Biochemist: The target is the crossover junction endodeoxyribonuclease RuvC from Bdellovibrionota, with this sequence: MIILGIDPGSRKTGWAVIEVQGKKFKYIASGVHRFDKIPEFLDRLADISESTKNLVAEYEPNEVALESLIYVQSIPSLAKLAQARGALIAGLSEKYKKKIFEYSPNLIKSSVAGHGHAAKEGVEKTLKMIFGNIKFKTNDESDALAIALCHALNRGKGRGQSPKKKGQLSYSKGRTLKQVFSK

The starting minibinder is: MERILIASKKKGNILINQSVTYEDDDDRAVVRIVRYKIDGNEADVDQVVFEIPKEEAFALFERFR

Predicted starting complex, target first:
Amino acid sequence: MIILGIDPGSRKTGWAVIEVQGKKFKYIASGVHRFDKIPEFLDRLADISESTKNLVAEYEPNEVALESLIYVQSIPSLAKLAQARGALIAGLSEKYKKKIFEYSPNLIKSSVAGHGHAAKEGVEKTLKMIFGNIKFKTNDESDALAIALCHALNRGKGRGQSPKKKGQLSYSKGRTLKQVFSK
Amino acid sequence: MERILIASKKKGNILINQSVTYEDDDDRAVVRIVRYKIDGNEADVDQVVFEIPKEEAFALFERFR
Repeated sequence: MIILGIDPGSRKTGWAVIEVQGKKFKYIASGVHRFDKIPEFLDRLADISESTKNLVAEYEPNEVALESLIYVQSIPSLAKLAQARGALIAGLSEKYKKKIFEYSPNLIKSSVAGHGHAAKEGVEKTLKMIFGNIKFKTNDESDALAIALCHALNRGKGRGQSPKKKGQLSYSKGRTLKQVFSK
Repeated sequence: MERILIASKKKGNILINQSVTYEDDDDRAVVRIVRYKIDGNEADVDQVVFEIPKEEAFALFERFR
């Protein structure tokens, strides 16, 4: 299956595509779409929507992942990001009903940052360890890949529930700690 | 407030991530352990996730880090 991860922004949007086949995770592509040449915010929304349409046409993802909108810097900034996210999601079309997932910043961190520092270098370093020879042009790309990886690790939860809930995975039916570490 | 502890170990082409996610007001925490076997631009991935008492999660995490 193909997962599209998106790090939304009104000026820049990071995107990444991975393939998941069973337990194999493979990097396909990543990049950044820039909208900052368009000075007026409302005028960017059509381009944001069109960029998403082009991504799904090219990569045909089965599922799409976003970071949850839970951090508030200011009311105006939050409003712009929410509108940009709305335009982005609208570009996916009806085909992606029930195939769009959101993840908290902490859950995304747990997937990629292995050393208590949430610096962009830590995220990129970890992703390069996992996926190899990737040259990220910006941290928007690596953040989007982190979102895609997070979804790959959490997908397959119940269809009636987003994987956004803390502790949604199967518990206490699983393995002993020995079983986890023996492989 | 939600908090996370994260640690990684790498030996050869094996990367293991362990995290503990918890809230201050909760006596339970979520432990995630992910093993990556790295091969070029792809990885074989195994994971386990479980919820246990917070004190046990911290003890487990300290043994790993």

Structural biologist: All the structures and binding outcomes here are computed, not measured.

Biochemist: With the starting design as our template, would V49F help or hurt the interaction with the target?

Structural biologist: Neither, really, by prediction. On binder strand 4, valine rests against the target's L169, whereas phenylalanine meets its S162 and P163. The binder shifts, and its I33, V48 and L60 lose contacts with the target's F181, V180 and L177. Gains and losses may cancel, and the template stays.

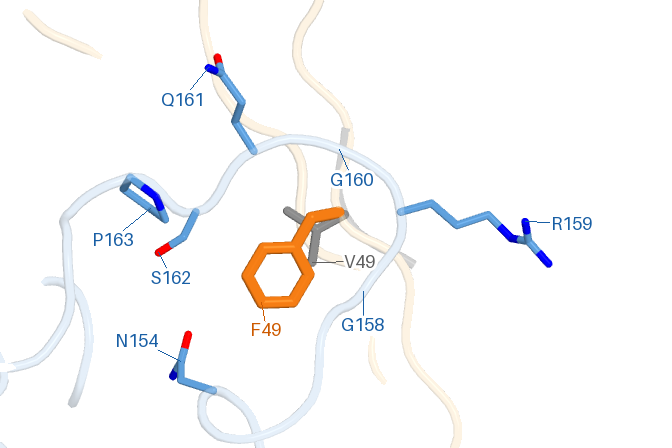
V49F near target residues S162 and P163, with the old binder laid onto the new pose, the old side chain gray, the new one orange and target residues blue. Each close-up shows one of several predicted models, with close polar atoms joined by dashes; some don't hold up in repeat predictions, and the text doesn't count them.

Biochemist: Does the K9R variant bind more tightly than the template does?

Structural biologist: No, it is predicted to bind about as tightly. Neither lysine nor arginine at this strand 1 position keeps a consistent contact with the target, so exchanging positive side chains probably matters little. We keep K9.

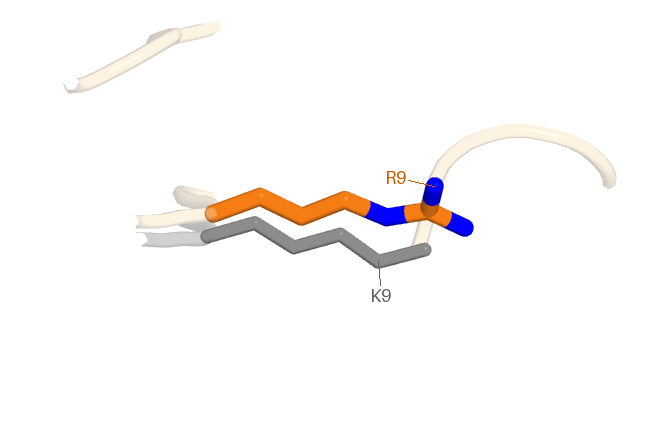
K9R, with no target residue near enough to be drawn.

Biochemist: What's the binding verdict on E42P?

Structural biologist: Unfavorable: far weaker predicted binding. The binder's E42, on strand 4, lies against target K26, but with proline the binder cannot be placed reliably. Its neighbors N41 and A43 form backbone hydrogen bonds with the target's Y27 and F25, and proline's constrained ring plausibly distorts that pairing.

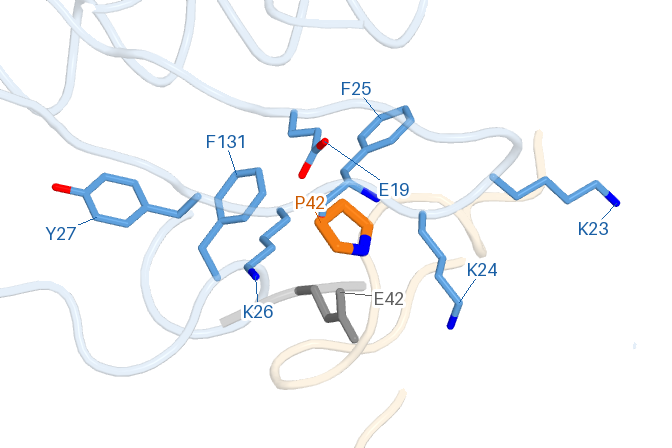
E42P laid onto the earlier design's pose, beside target residues K24, F25, K26 and Y27.

Biochemist: Will the target be bound less tightly after I38L?

Structural biologist: No, more tightly, the prediction says. On strand 3, both side chains nestle against the target's M129 and I130. Elsewhere, binder N17 and G40 gain hydrogen bonds to the backbone of target V112 and G132, and binder E42 gains a salt bridge with target K24. Binder E2 loses its backbone hydrogen bond to target N106, and binder L60 leaves target L177. Leucine branches farther from the backbone, which may let the surroundings settle better. This variant becomes the template.

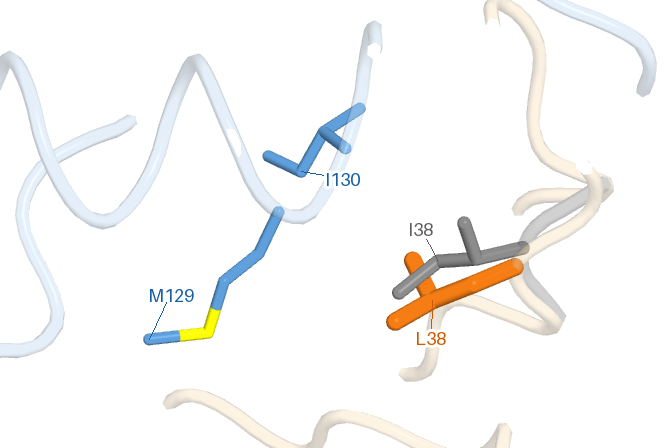
I38L beside target residues M129 and I130.

Biochemist: Is the Q47L variant better, worse, or the same as this template for binding?

Structural biologist: Worse, as modelled. Glutamine on strand 4 both leans on target L153 and hydrogen-bonds to its backbone. Leucine only grazes that residue, and the binder shifts, exchanging several other contacts. A purely hydrocarbon side chain cannot make the bond, which likely explains the decline.

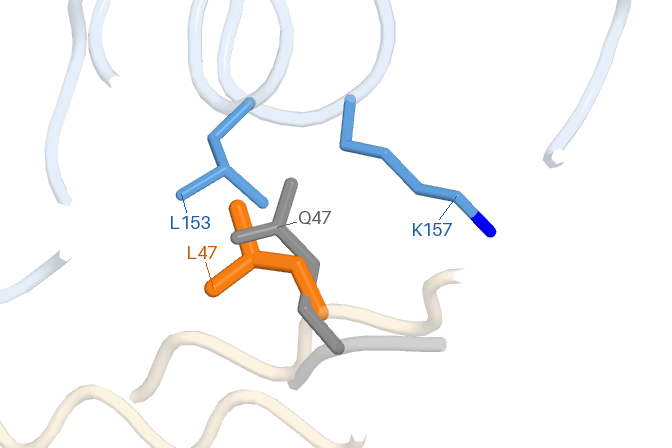
Q47L near target residues L153 and K157, with the old binder laid onto the new pose.

Biochemist: Might the V45A variant be expected to bind more poorly?

Structural biologist: Yes, far poorer binding is expected. Valine on strand 4 pairs its backbone with target K23 and presses against target F25. With alanine, no dependable bound arrangement emerges. Alanine can still make backbone hydrogen bonds, so I suspect the loss of hydrophobic bulk, or of valine's preference for strands.

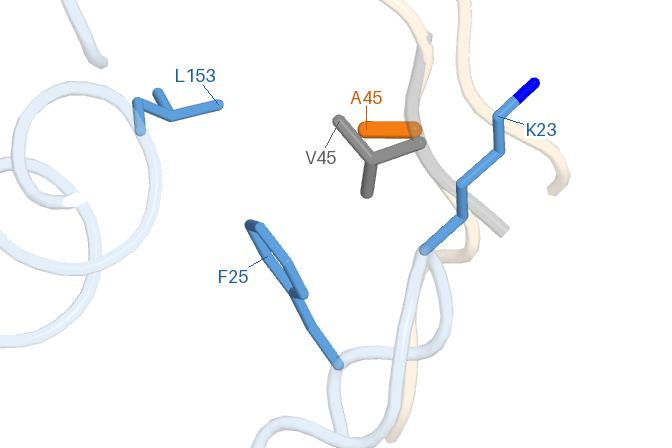
V45A laid onto the earlier design's pose, with target residues K23, F25 and L153.

Biochemist: Would L38W help or hurt the interaction?

Structural biologist: Hurt, according to the prediction. Leucine sits against the target's M129 and I130, while tryptophan lies against its F131 and G132 instead. Hydrogen bonds rearrange elsewhere, with binder S19 losing its bond to target S110. The large ring seems not to fit where leucine does, so L38 stays.

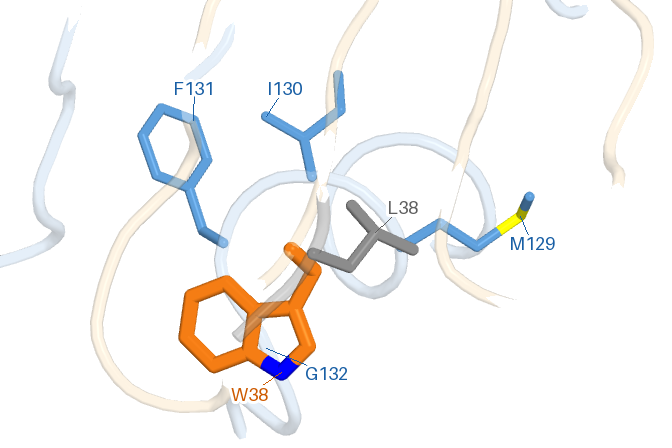
L38W beside target residues M129, I130, F131 and G132.

Biochemist: Does the E51Q variant bind more tightly than the template?

Structural biologist: No, it is predicted to bind less tightly. Glutamate on strand 4 just brushes the target's K164 and K165, and glutamine is similarly slight in touching its G167 and Q168. Binder E2 and S19 also lose hydrogen bonds to target N106 and S110. The negative charge may attract those lysines even without close contact.

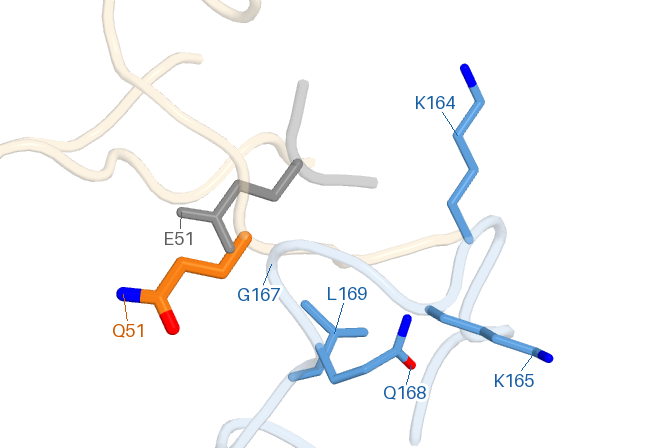
E51Q near target residues K164, K165, G167 and Q168.

Biochemist: What's the verdict on R32Q?

Structural biologist: Unfavorable: weaker computed binding. Arginine on strand 3 lies along target S111 and hydrogen-bonds to target N154. Glutamine bonds instead to the target's S110 and R159. The binder moves, and its I6 and L15 lose contact with target G114 and M129. Arginine's reach to N154 may help hold the better alignment.

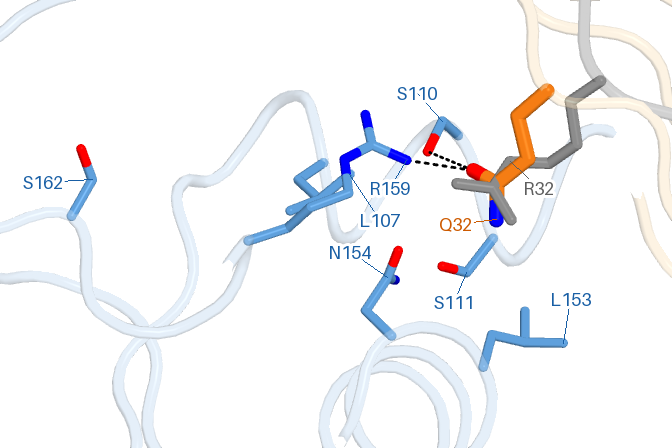
R32Q among target residues S110, S111, N154 and R159.

Biochemist: Will the target be bound less tightly after E51W?

Structural biologist: Yes, less tightly, by prediction. Tryptophan settles against the target's K166 and L169, where glutamate only skims its K164 and K165, so closer packing does not explain the outcome. Like glutamine, tryptophan removes a negative charge beside a lysine-rich stretch, and that may be the shared cost.

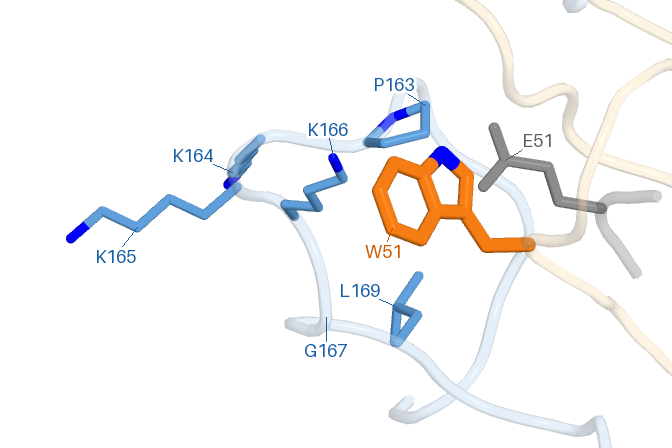
E51W near target residues K164, K165, K166 and L169.

Biochemist: Is the R32L variant better, worse, or the same for binding?

Structural biologist: Far worse, as computed. Leucine touches target S110, giving up arginine's contact with target S111 and its hydrogen bond to target N154. Among other rearrangements, binder E42 loses its salt bridge to target K24. Both replacements suggest that this site prefers a long, polar side chain, and leucine offers neither reach nor polarity.

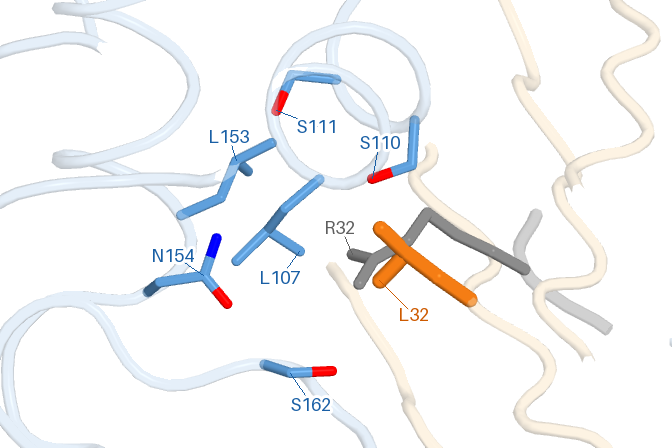
R32L among target residues S110, S111 and N154.

Biochemist: Might S8P be expected to weaken binding?

Structural biologist: Yes, much poorer binding is expected. Serine on strand 1 sits against target G114, and their backbones share a hydrogen bond. Proline makes only glancing contact with the target's A113 and T126. It has no amide hydrogen and restricts the backbone, either of which could undo the pairing.

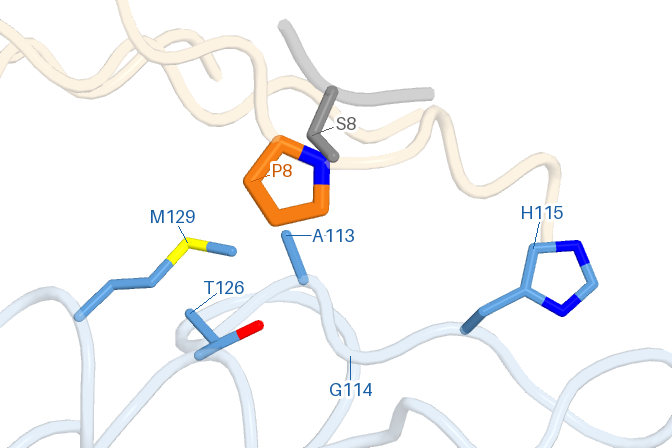
S8P near target residues A113, G114 and T126.

Biochemist: Would L38A help or hurt?

Structural biologist: Hurt, and badly, in the prediction. Leucine covers the target's M129 and I130, whereas the alanine variant finds no convincing placement. Alanine is presumably too short to cover that hydrophobic patch. Taken with isoleucine and tryptophan, it suggests that both size and shape matter here.

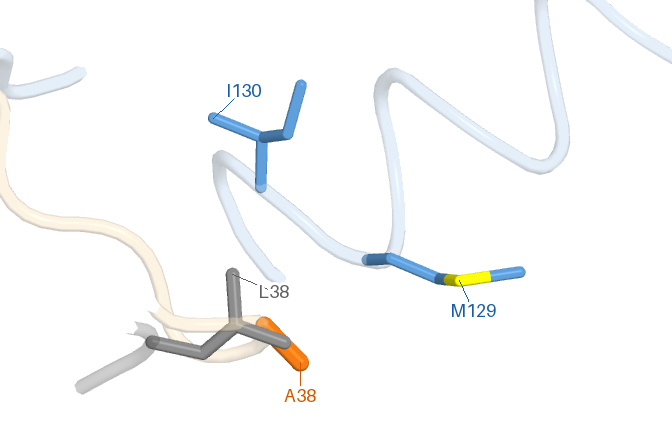
L38A laid onto the earlier design's pose, beside target residues M129 and I130.

Biochemist: Does the N41V variant bind more tightly than the template?

Structural biologist: No, far less tightly, as modelled. Asparagine, in the loop between strands 3 and 4, contacts target K26 and pairs its backbone with target Y27. Valine keeps neither interaction and scarcely reaches target F131. Asparagine readily adopts turn conformations that valine resists, so the loop may change shape.

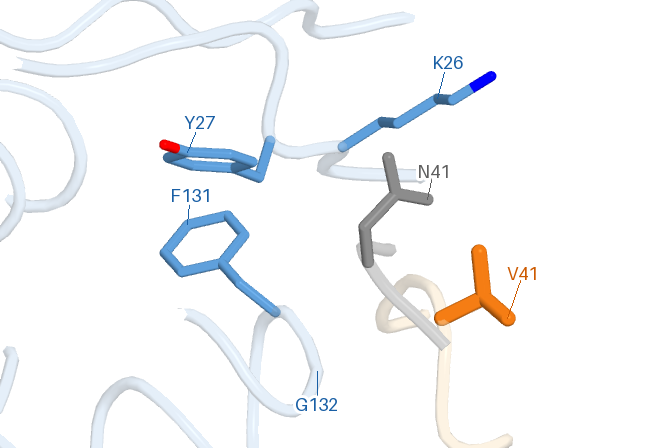
N41V near target residues K26, Y27 and F131.

Biochemist: What's the binding verdict on E2Y?

Structural biologist: Favorable: stronger predicted binding. On strand 1, glutamate both touches and hydrogen-bonds to target N106, and tyrosine keeps only the packing. Elsewhere, binder I16 gains contact with target L177, and binder F64 with target R175 and T176, while binder N17 loses its bond to target V112. The ring may offer N106 a broader surface, but the local contacts do not clearly explain the gain. This variant becomes the template.

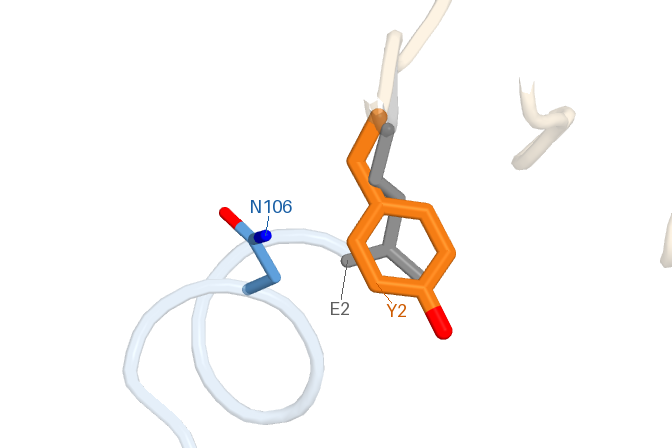
E2Y beside target residue N106, with the old binder laid onto the new pose.

Biochemist: Which design comes out best overall?

Structural biologist: The one carrying I38L and E2Y, which is predicted to bind far better than the start, with a confidently modelled interface. Its sequence is: MYRILIASKKKGNILINQSVTYEDDDDRAVVRIVRYKLDGNEADVDQVVFEIPKEEAFALFERFR

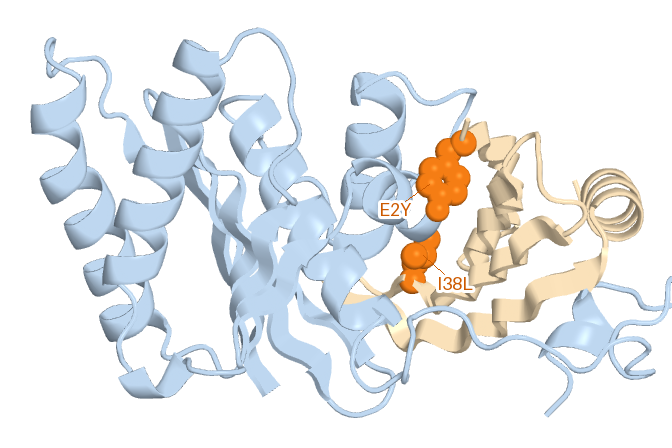
The final complex, with the target pale blue, the binder pale orange and the side chains changed by E2Y and I38L as orange spheres.

Biochemist: What does this target want from a binder?

Structural biologist: The predictions favor backbone pairing supported by well-fitted side chains. Binder N41, A43 and V45 pair with target Y27, F25 and K23, while binder S8 and G40 pair with target G114 and G132. They disfavor proline at binder positions 8 and 42, and valine in the loop at 41.

For hydrophobic contact, they favor leucine at binder position 38 against target M129 and I130, ahead of isoleucine, bulky tryptophan or small alanine. Valine at binder position 45, against target F25, does far better than alanine. Tyrosine is preferred to glutamate at binder position 2, beside target N106, though the reason is uncertain.

They also favor keeping certain binder residues polar: R32 reaching target N154, Q47 bonding to the backbone of target L153, and negatively charged E51 near target K164 and K165. Hydrophobic replacements at these positions all weaken predicted binding, even when they add packing, and glutamine is no adequate substitute for either charged residue.